A helical minibinder for a Mycolicibacterium sensor domain

The binder covers a surface of two characters: a hydrophobic stretch of helix and loop rich in tryptophan and phenylalanine, and beside it strands bearing lysine and arginine. It belongs to the Adenylyl/Guanylyl and SMODS C-terminal sensor domain-containing protein from Mycolicibacterium.

Target sequence: MVPSPWQATLVEACEKWNEIFGNAFPVVTSDELSMEVGDRSHAKHPRTKDWVVDLRPDCSVRISVQKLRGRKGKFRDYRSGGPPIFASAQTTLRFRALTSGDSGASIWWRVTNTGAHARETGVKQLRGDFFRGKGPDCKSPGDNPSINHESAAYTGAHIIEAFMVRGGRVIAQSEPFRVNVFSRKFPVFRR

The first parent, an 88-residue minibinder: MSEEELSEEYKPMNKALEKLKEQGKSLEEVLYETLKEIAGDLFDEEEIKDMAEDFIDEIVEMYSEARDELPEELREKLDELLGEYMEE

The predicted pose of the binder on its target:
């Protein structure tokens, strides 16, 4: 299997750093990193919520994302398909649904995790269900459904989508937003 | 287990830290330059800088968790190298 160009580039970077740091630096392996979107057949169709897809040309929703790193609390804009993120509890992604055309529509989210790490951890970790936006703890419903917080827990290429729903109808759906998550081994710090 | 055996386990990193000090470059500079050389065609300069900072944050987190278990000599060098990144 041939790794994606970005996957190969990241491995090369880690190898070069290890040459400098005497094998004390993070090692990223192709087995722990996936930059290609995997199987997403587990993503639920709107019909599972008894919704009908009825896209309205005058309605739109897009996703804007900020990355919050650990205790530093700094937010930085993050683009779909941007640099990979470490699988870490310290990294939070704040997704904002930016809508037009119907301010009264409900905002719903679907996160679809792909890749071997999520699959091996458990079927539930693949996700694919519809939900209202999560608050800053990345677990509980938030105060504003237009905002969703996610932690980067599993390696793989993950897809985030936002939906405008009115009267049982999906009237707008965002383009898929891709987040690439990787893991690494830190041999010198292991116990 | 003797301290000499634990010191052998950490000798590669100790040598690497000495080499880095001789170069006069910060950890961030080394990470940024390496990523730009390899991935500069994929990501812009701000994204590469952000990646370098992400690697530093992960190293600091792992070091903070393991610090008390490391030999004192290595800990002193890592405190010096990482100190500017650990205050935030």
């Amino acid at each position: 299997m041939v790794p994606s160009p970005w996957q190969a580039t990241l491995v090369e970077a880690c190898e070069k750093w290890n040459e400098i740091f005497g094998n004390a630096f993070p090692v990223v392996t192709s087995d722990e990193l996936s930059m290609e979107v995997g199987d997403r057949s587990h993503a639920k169709h709107p019909r599972t919520k008894d919704w009908v897809v009825d896209l309205r040309p005058d309605c739109s929703v897009r996703i804007s994302v900020q990355k919050l790193r650990g205790r530093k609390g700094k937010f930085r804009d993050y683009r779909s398909g941007g640099p990979p993120i470490f699988a870490s509890a310290q990294t939070t992604l704040r997704f904002r649904a930016l809508t037009s055309g119907d301010s009264g529509a409900s905002i719903w989210w679907r996160v679809t995790n792909t890749g071997a790490h999520a699959r091996e951890t458990g079927v539930k970790q693949l996700r694919g269900d519809f939900f209202r936006g999560k608050g800053p703890d990345c677990k509980s419903p938030g105060d504003n459904p237009s905002i969703n917080h996610e932690s980067a827990a599993y390696t793989g290429a993950h897809i985030i989508e936002a939906f405008m729903v009115r009267g049982g109808r999906v009237i707008a759906q965002s383009e898929p937003f891709r987040v690439n998550v990787f893991s690494r081994k830190f041999p010198v710090f292991r116990r | 287990m003797s301290e000499e055996e634990l010191s052998e386990e950490y000798k590669p990193m100790n040598k690497a830290l000495e080499k880095l000090k001789e170069q006069g470059k910060s950890l961030e500079e080394v990470l940024y330059e390496t990523l730009k050389e390899i991935a500069g065609d994929l990501f812009d300069e701000e994204e590469i800088k952000d990646m370098a900072e992400d690697f530093i944050d992960e190293i600091v987190e792992m070091y903070s968790e393991a610090r008390d278990e490391l030999p004192e000599e290595l800990r002193e060098k890592l405190d010096e190298l990482l100190g500017e990144y650990m205050e935030e």

All structures and outcomes here are computed predictions, and none comes from an experiment.

The first candidate carries E69N and E88Q, and predicted binding is essentially unchanged. In binder helix 3, Glu69 only grazes target Arg191, and Asn makes no lasting contact. At the binder's tail, Gln88 trades a faint touch on target Arg71 for one on Lys72.

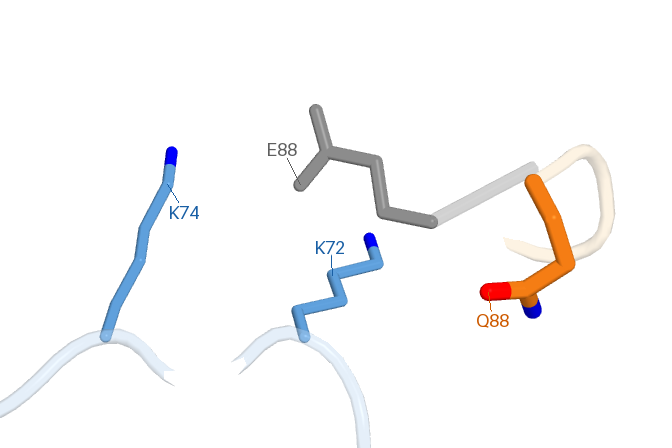
E88Q near target Lys72 and Lys74, with the old side chain gray, the new one orange and target residues blue. Each close-up shows one of several predicted models, with close polar atoms joined by dashes; a bond that most other predictions lack is treated as absent in the text.

D54K with E61G, both in helix 3, is predicted to diminish binding sharply. In the parent, Asp54 forms salt bridges with target Lys67 and Arg69, and Glu61 rests against target Gln90. The candidate cannot be placed reliably. Lysine probably repels the basic patch, although glycine may also weaken the helix.

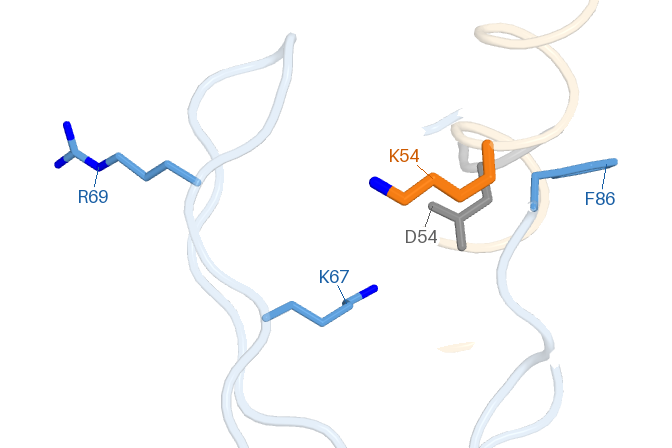
D54K with target Lys67, Arg69 and Phe86.

I38V, in helix 2, is about level with the parent by the score. Valine keeps isoleucine's contacts with target Thr9, Glu12, Ala13 and Lys16, so the extra carbon seems dispensable.

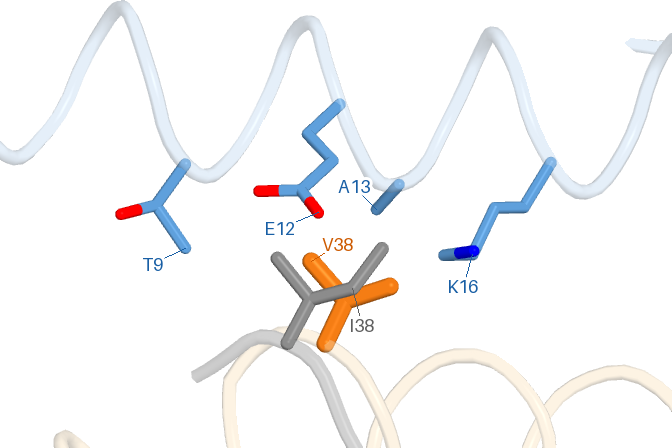
I38V against target Thr9, Glu12, Ala13 and Lys16.

A16S, L27I and E88L together leave expected affinity much the same. In helix 1, Ser16 still meets target Phe21 and adds a hydrogen bond to the target's Ile20 backbone. In helix 2, Ile27 loses leucine's contact with that same ring, while the binder's terminal Leu88 finds no partner. Gain and loss may cancel.

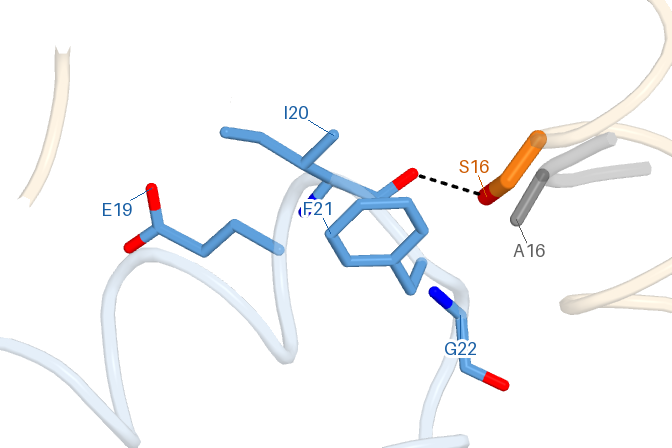
A16S beside target Ile20 and Phe21.

The candidate with T34Y, E47W and M62S is a poorer predicted binder. The parent's Thr34 hydrogen-bonds to target Trp17, its Glu47 pairs with target Arg79, and its Met62 lies on target Phe186 and Phe189. Added bulk, lost charge and lost hydrophobic surface could each hurt, but no dependable pose emerges and their effects cannot be separated.

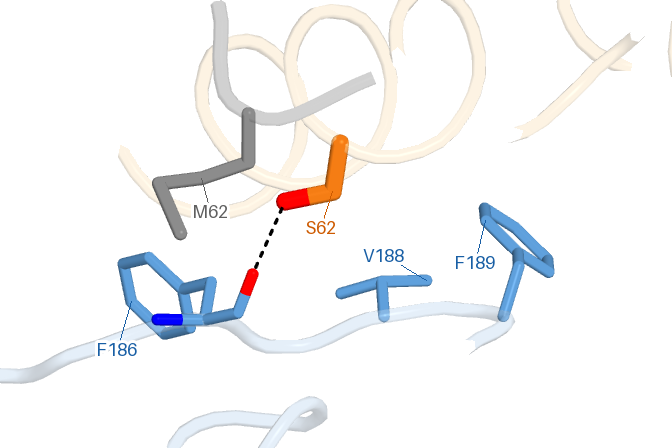
M62S with target Phe186, Val188 and Phe189.

Y10R, E61D and L70V make little difference to predicted binding. Binder Arg10 gives up tyrosine's contact with target Val188, Asp61 exchanges target Gln90 for a salt bridge to Arg71, and Val70, in a binder loop, still reaches target Phe189. The binder shifts, losing its hydrogen bond to target Trp17.

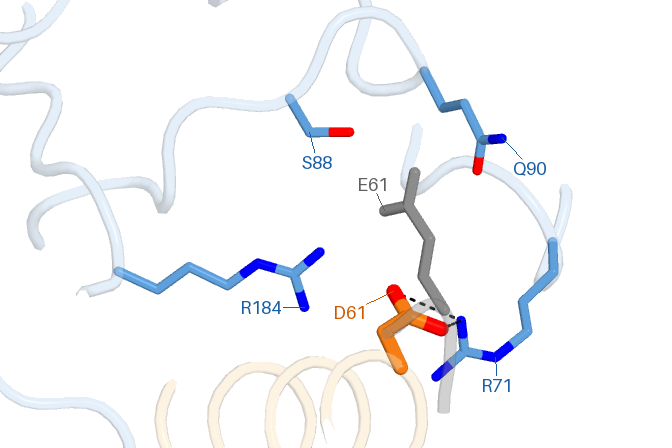
E61D among target Arg71, Ser88, Gln90 and Arg184.

With E9F and E53D, expected affinity holds steady. Binder position 9 only brushes the target with either side chain. In helix 3, the shorter Asp53 loses glutamate's salt bridges to target Arg69 and Arg76 as the pose moves, suggesting that these particular bridges are not essential.

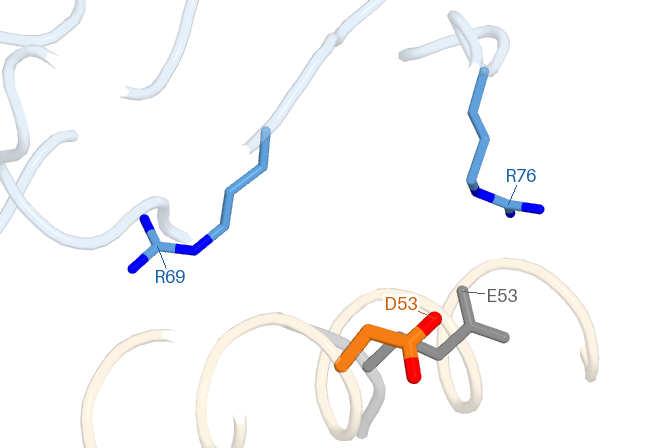
E53D with target Arg69 and Arg76.

L35F, E37M and A39S, all in helix 2, give a comparable predicted binder, so the starting design remains the parent. Binder positions 35 and 39 lose their packing on target Trp17 and Trp6, respectively. The binder resettles with its Met37 on target Pro3 and its Ile38 on target Val28, which may compensate.

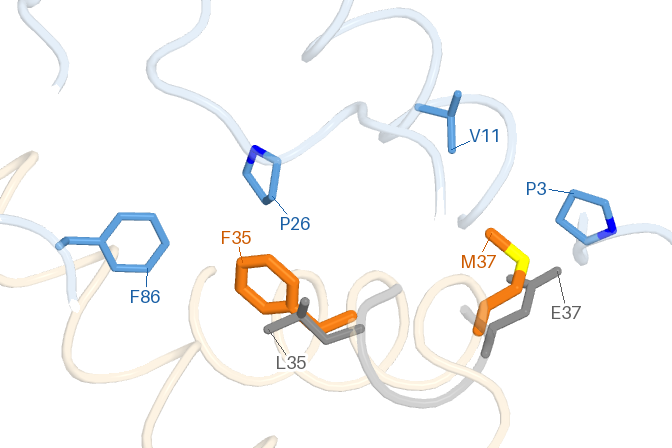
E37M and L35F near target Pro3 and Phe86, with the old binder laid onto the new pose.

N14L, I38V and E88Q are predicted to boost binding, and this candidate becomes the parent. Binder position 14, in helix 1, has no lasting target contact before or after. Binder Val38 now touches only target Thr9, Gln88 skims target Lys72, and helix 1 gains contacts with target Asn23 and Ala24. Leucine favors helices more than asparagine does and may steady this one, but N14L is not tested alone.

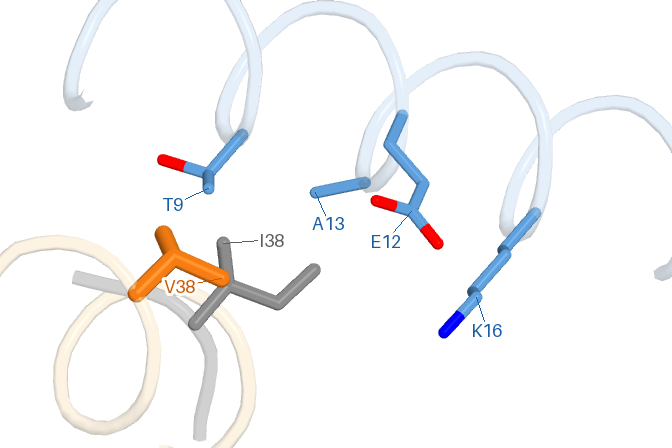
I38V with target Thr9, Glu12, Ala13 and Lys16.

D54V plus E61M is expected to reduce affinity. Binder Val54 still leans on target Phe86 but cannot form aspartate's salt bridges to target Lys67 and Arg69. Binder position 61 makes only glancing contacts either way, so the lost bridges are the likelier cause, though neither substitution is isolated.

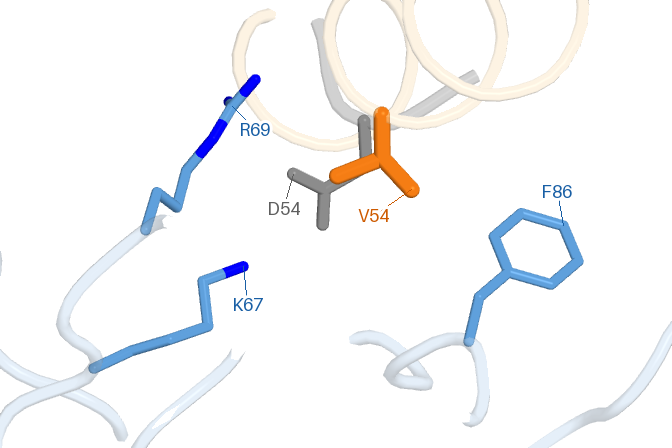
D54V facing target Lys67, Arg69 and Phe86.

The pair Y10W and L42D is superior by the score and is carried forward. In helix 1, Trp10 covers target Ala24 as tyrosine did, with a broader ring. At the end of helix 2, Asp42 loses leucine's contact with target Trp6 and the backbone hydrogen bond to target Arg79, while the rest of that helix gains contacts with target Lys16 and Phe21. Either substitution could be responsible.

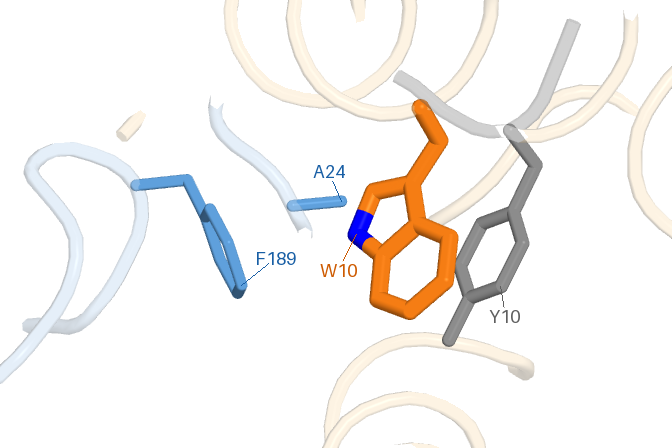
Y10W near target Ala24 and Phe189.

A66I, in helix 3, is expected to enhance affinity and joins the parent. Neither alanine nor isoleucine holds a steady target contact here, so direct contacts do not explain the result. The effect may be indirect: binder Glu9 gains a hydrogen bond to target Asn23, Pro12 meets target Gly22, and Val38 reaches target Trp6, while some other contacts lapse.

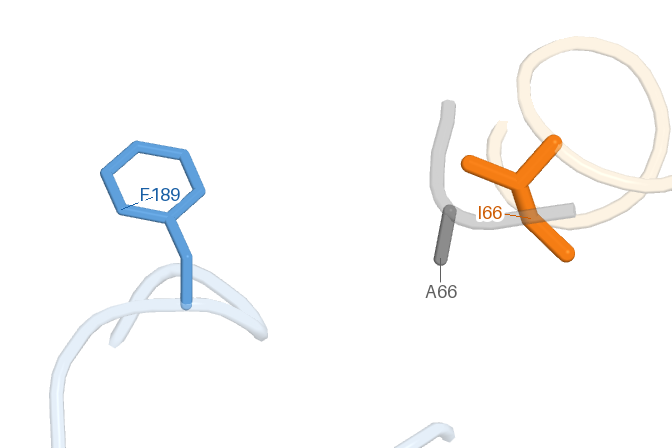
A66I with target Phe189.

I59V yields a poorer predicted binder. Both side chains, midway along helix 3, touch target Phe25, but binder Asp50 and Asp54 lose hydrogen bonds to target Arg69 and Phe86, respectively. The smaller residue may let the helix settle differently, at a cost that extra packing by binder Phe55 does not repay.

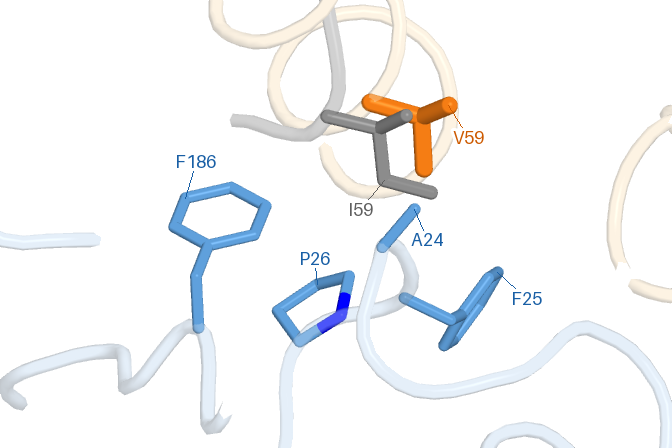
I59V beside target Ala24, Phe25, Pro26 and Phe186.

On its own, E61D is inferior by the score. This parent's Glu61 hydrogen-bonds to target Ser88, whereas Asp only grazes target Arg184, presumably for lack of reach. The same substitution was tolerated earlier, but with companion changes, another parent and a salt bridge to target Arg71.

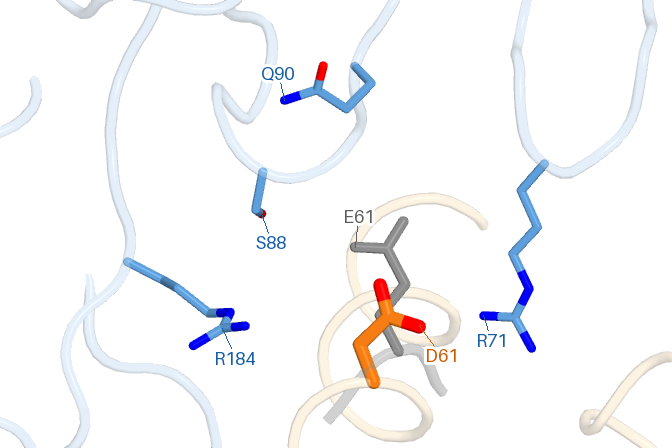
E61D with target Arg71, Ser88, Gln90 and Arg184.

Combining M13W and I59L is predicted to diminish binding greatly. In helix 1, Trp13 keeps methionine's contacts with target Phe21 and Ala24 and adds Phe25, but loses the backbone hydrogen bond to Phe21. Binder Leu59 no longer holds target Phe25, the pose moves, and binder Glu9 and Trp10 lose interactions with the target loop. Crowding by tryptophan and leucine's different branching are both plausible causes.

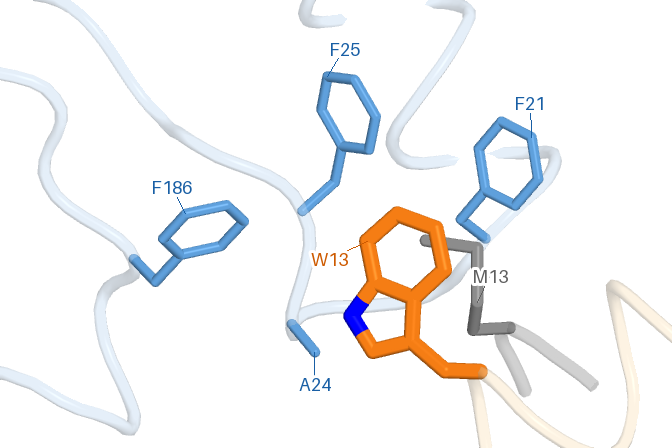
M13W among target Phe21, Ala24, Phe25 and Phe186.

E9L, D44S and E87K are expected to reduce affinity. Binder Leu9 lies against target Asn23 and Ala24 but cannot supply glutamate's hydrogen bond. In the binder's loops, position 44 stays out of contact, and Lys87 loses glutamate's faint approach to target Arg71 and Lys72. All three remove negative charge, which may matter beside this basic surface.

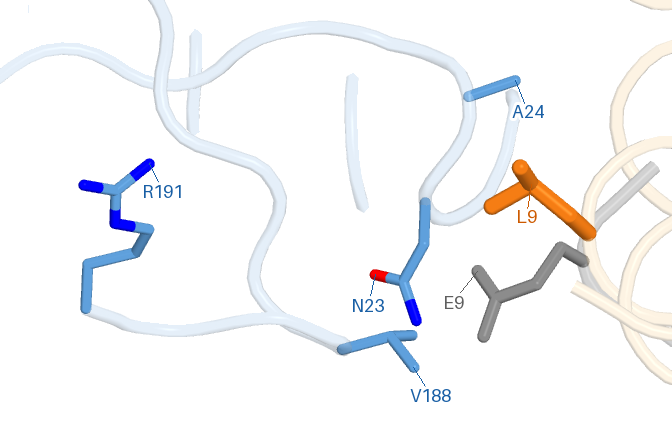
E9L near target Asn23 and Ala24.

The best design overall is the A66I candidate, which also carries Y10W, N14L, I38V, L42D and E88Q. It is a far better predicted binder than the start, with a confidently modelled interface.

Final sequence: MSEEELSEEWKPMLKALEKLKEQGKSLEEVLYETLKEVAGDDFDEEEIKDMAEDFIDEIVEMYSEIRDELPEELREKLDELLGEYMEQ

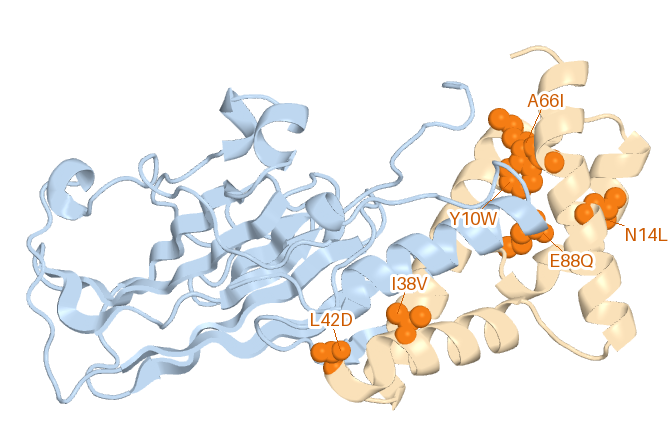
The final complex, with the target pale blue, the binder pale orange and side chains that differ from the start as orange spheres.

The predictions favor a binder that answers both parts of the surface. On the hydrophobic part, binder Met13, Ala16, Leu20 and Leu27 surround target Phe21; binder Leu31, Thr34 and Leu35 cover target Trp17; and binder Val38, Ala39 and Phe43 meet target Trp6. Binder Phe55 and Ile59 sit on target Phe25, with isoleucine preferred to valine at 59. The basic part calls for acids: binder Glu47 for target Arg79, binder Asp50, Asp54 and Asp57 for the target's Lys67 and Arg69 patch, and binder Glu58 for target Arg184.

The models also favor glutamate at binder positions 9 and 61, long enough to hydrogen-bond to target Asn23 and Ser88, and isoleucine at 66 despite its lack of steady contact. They argue against shortening 59 or 61 in this design and, on the evidence of combined substitutions, against removing the acid at 54 or pairing a bulky ring at 13 with leucine at 59.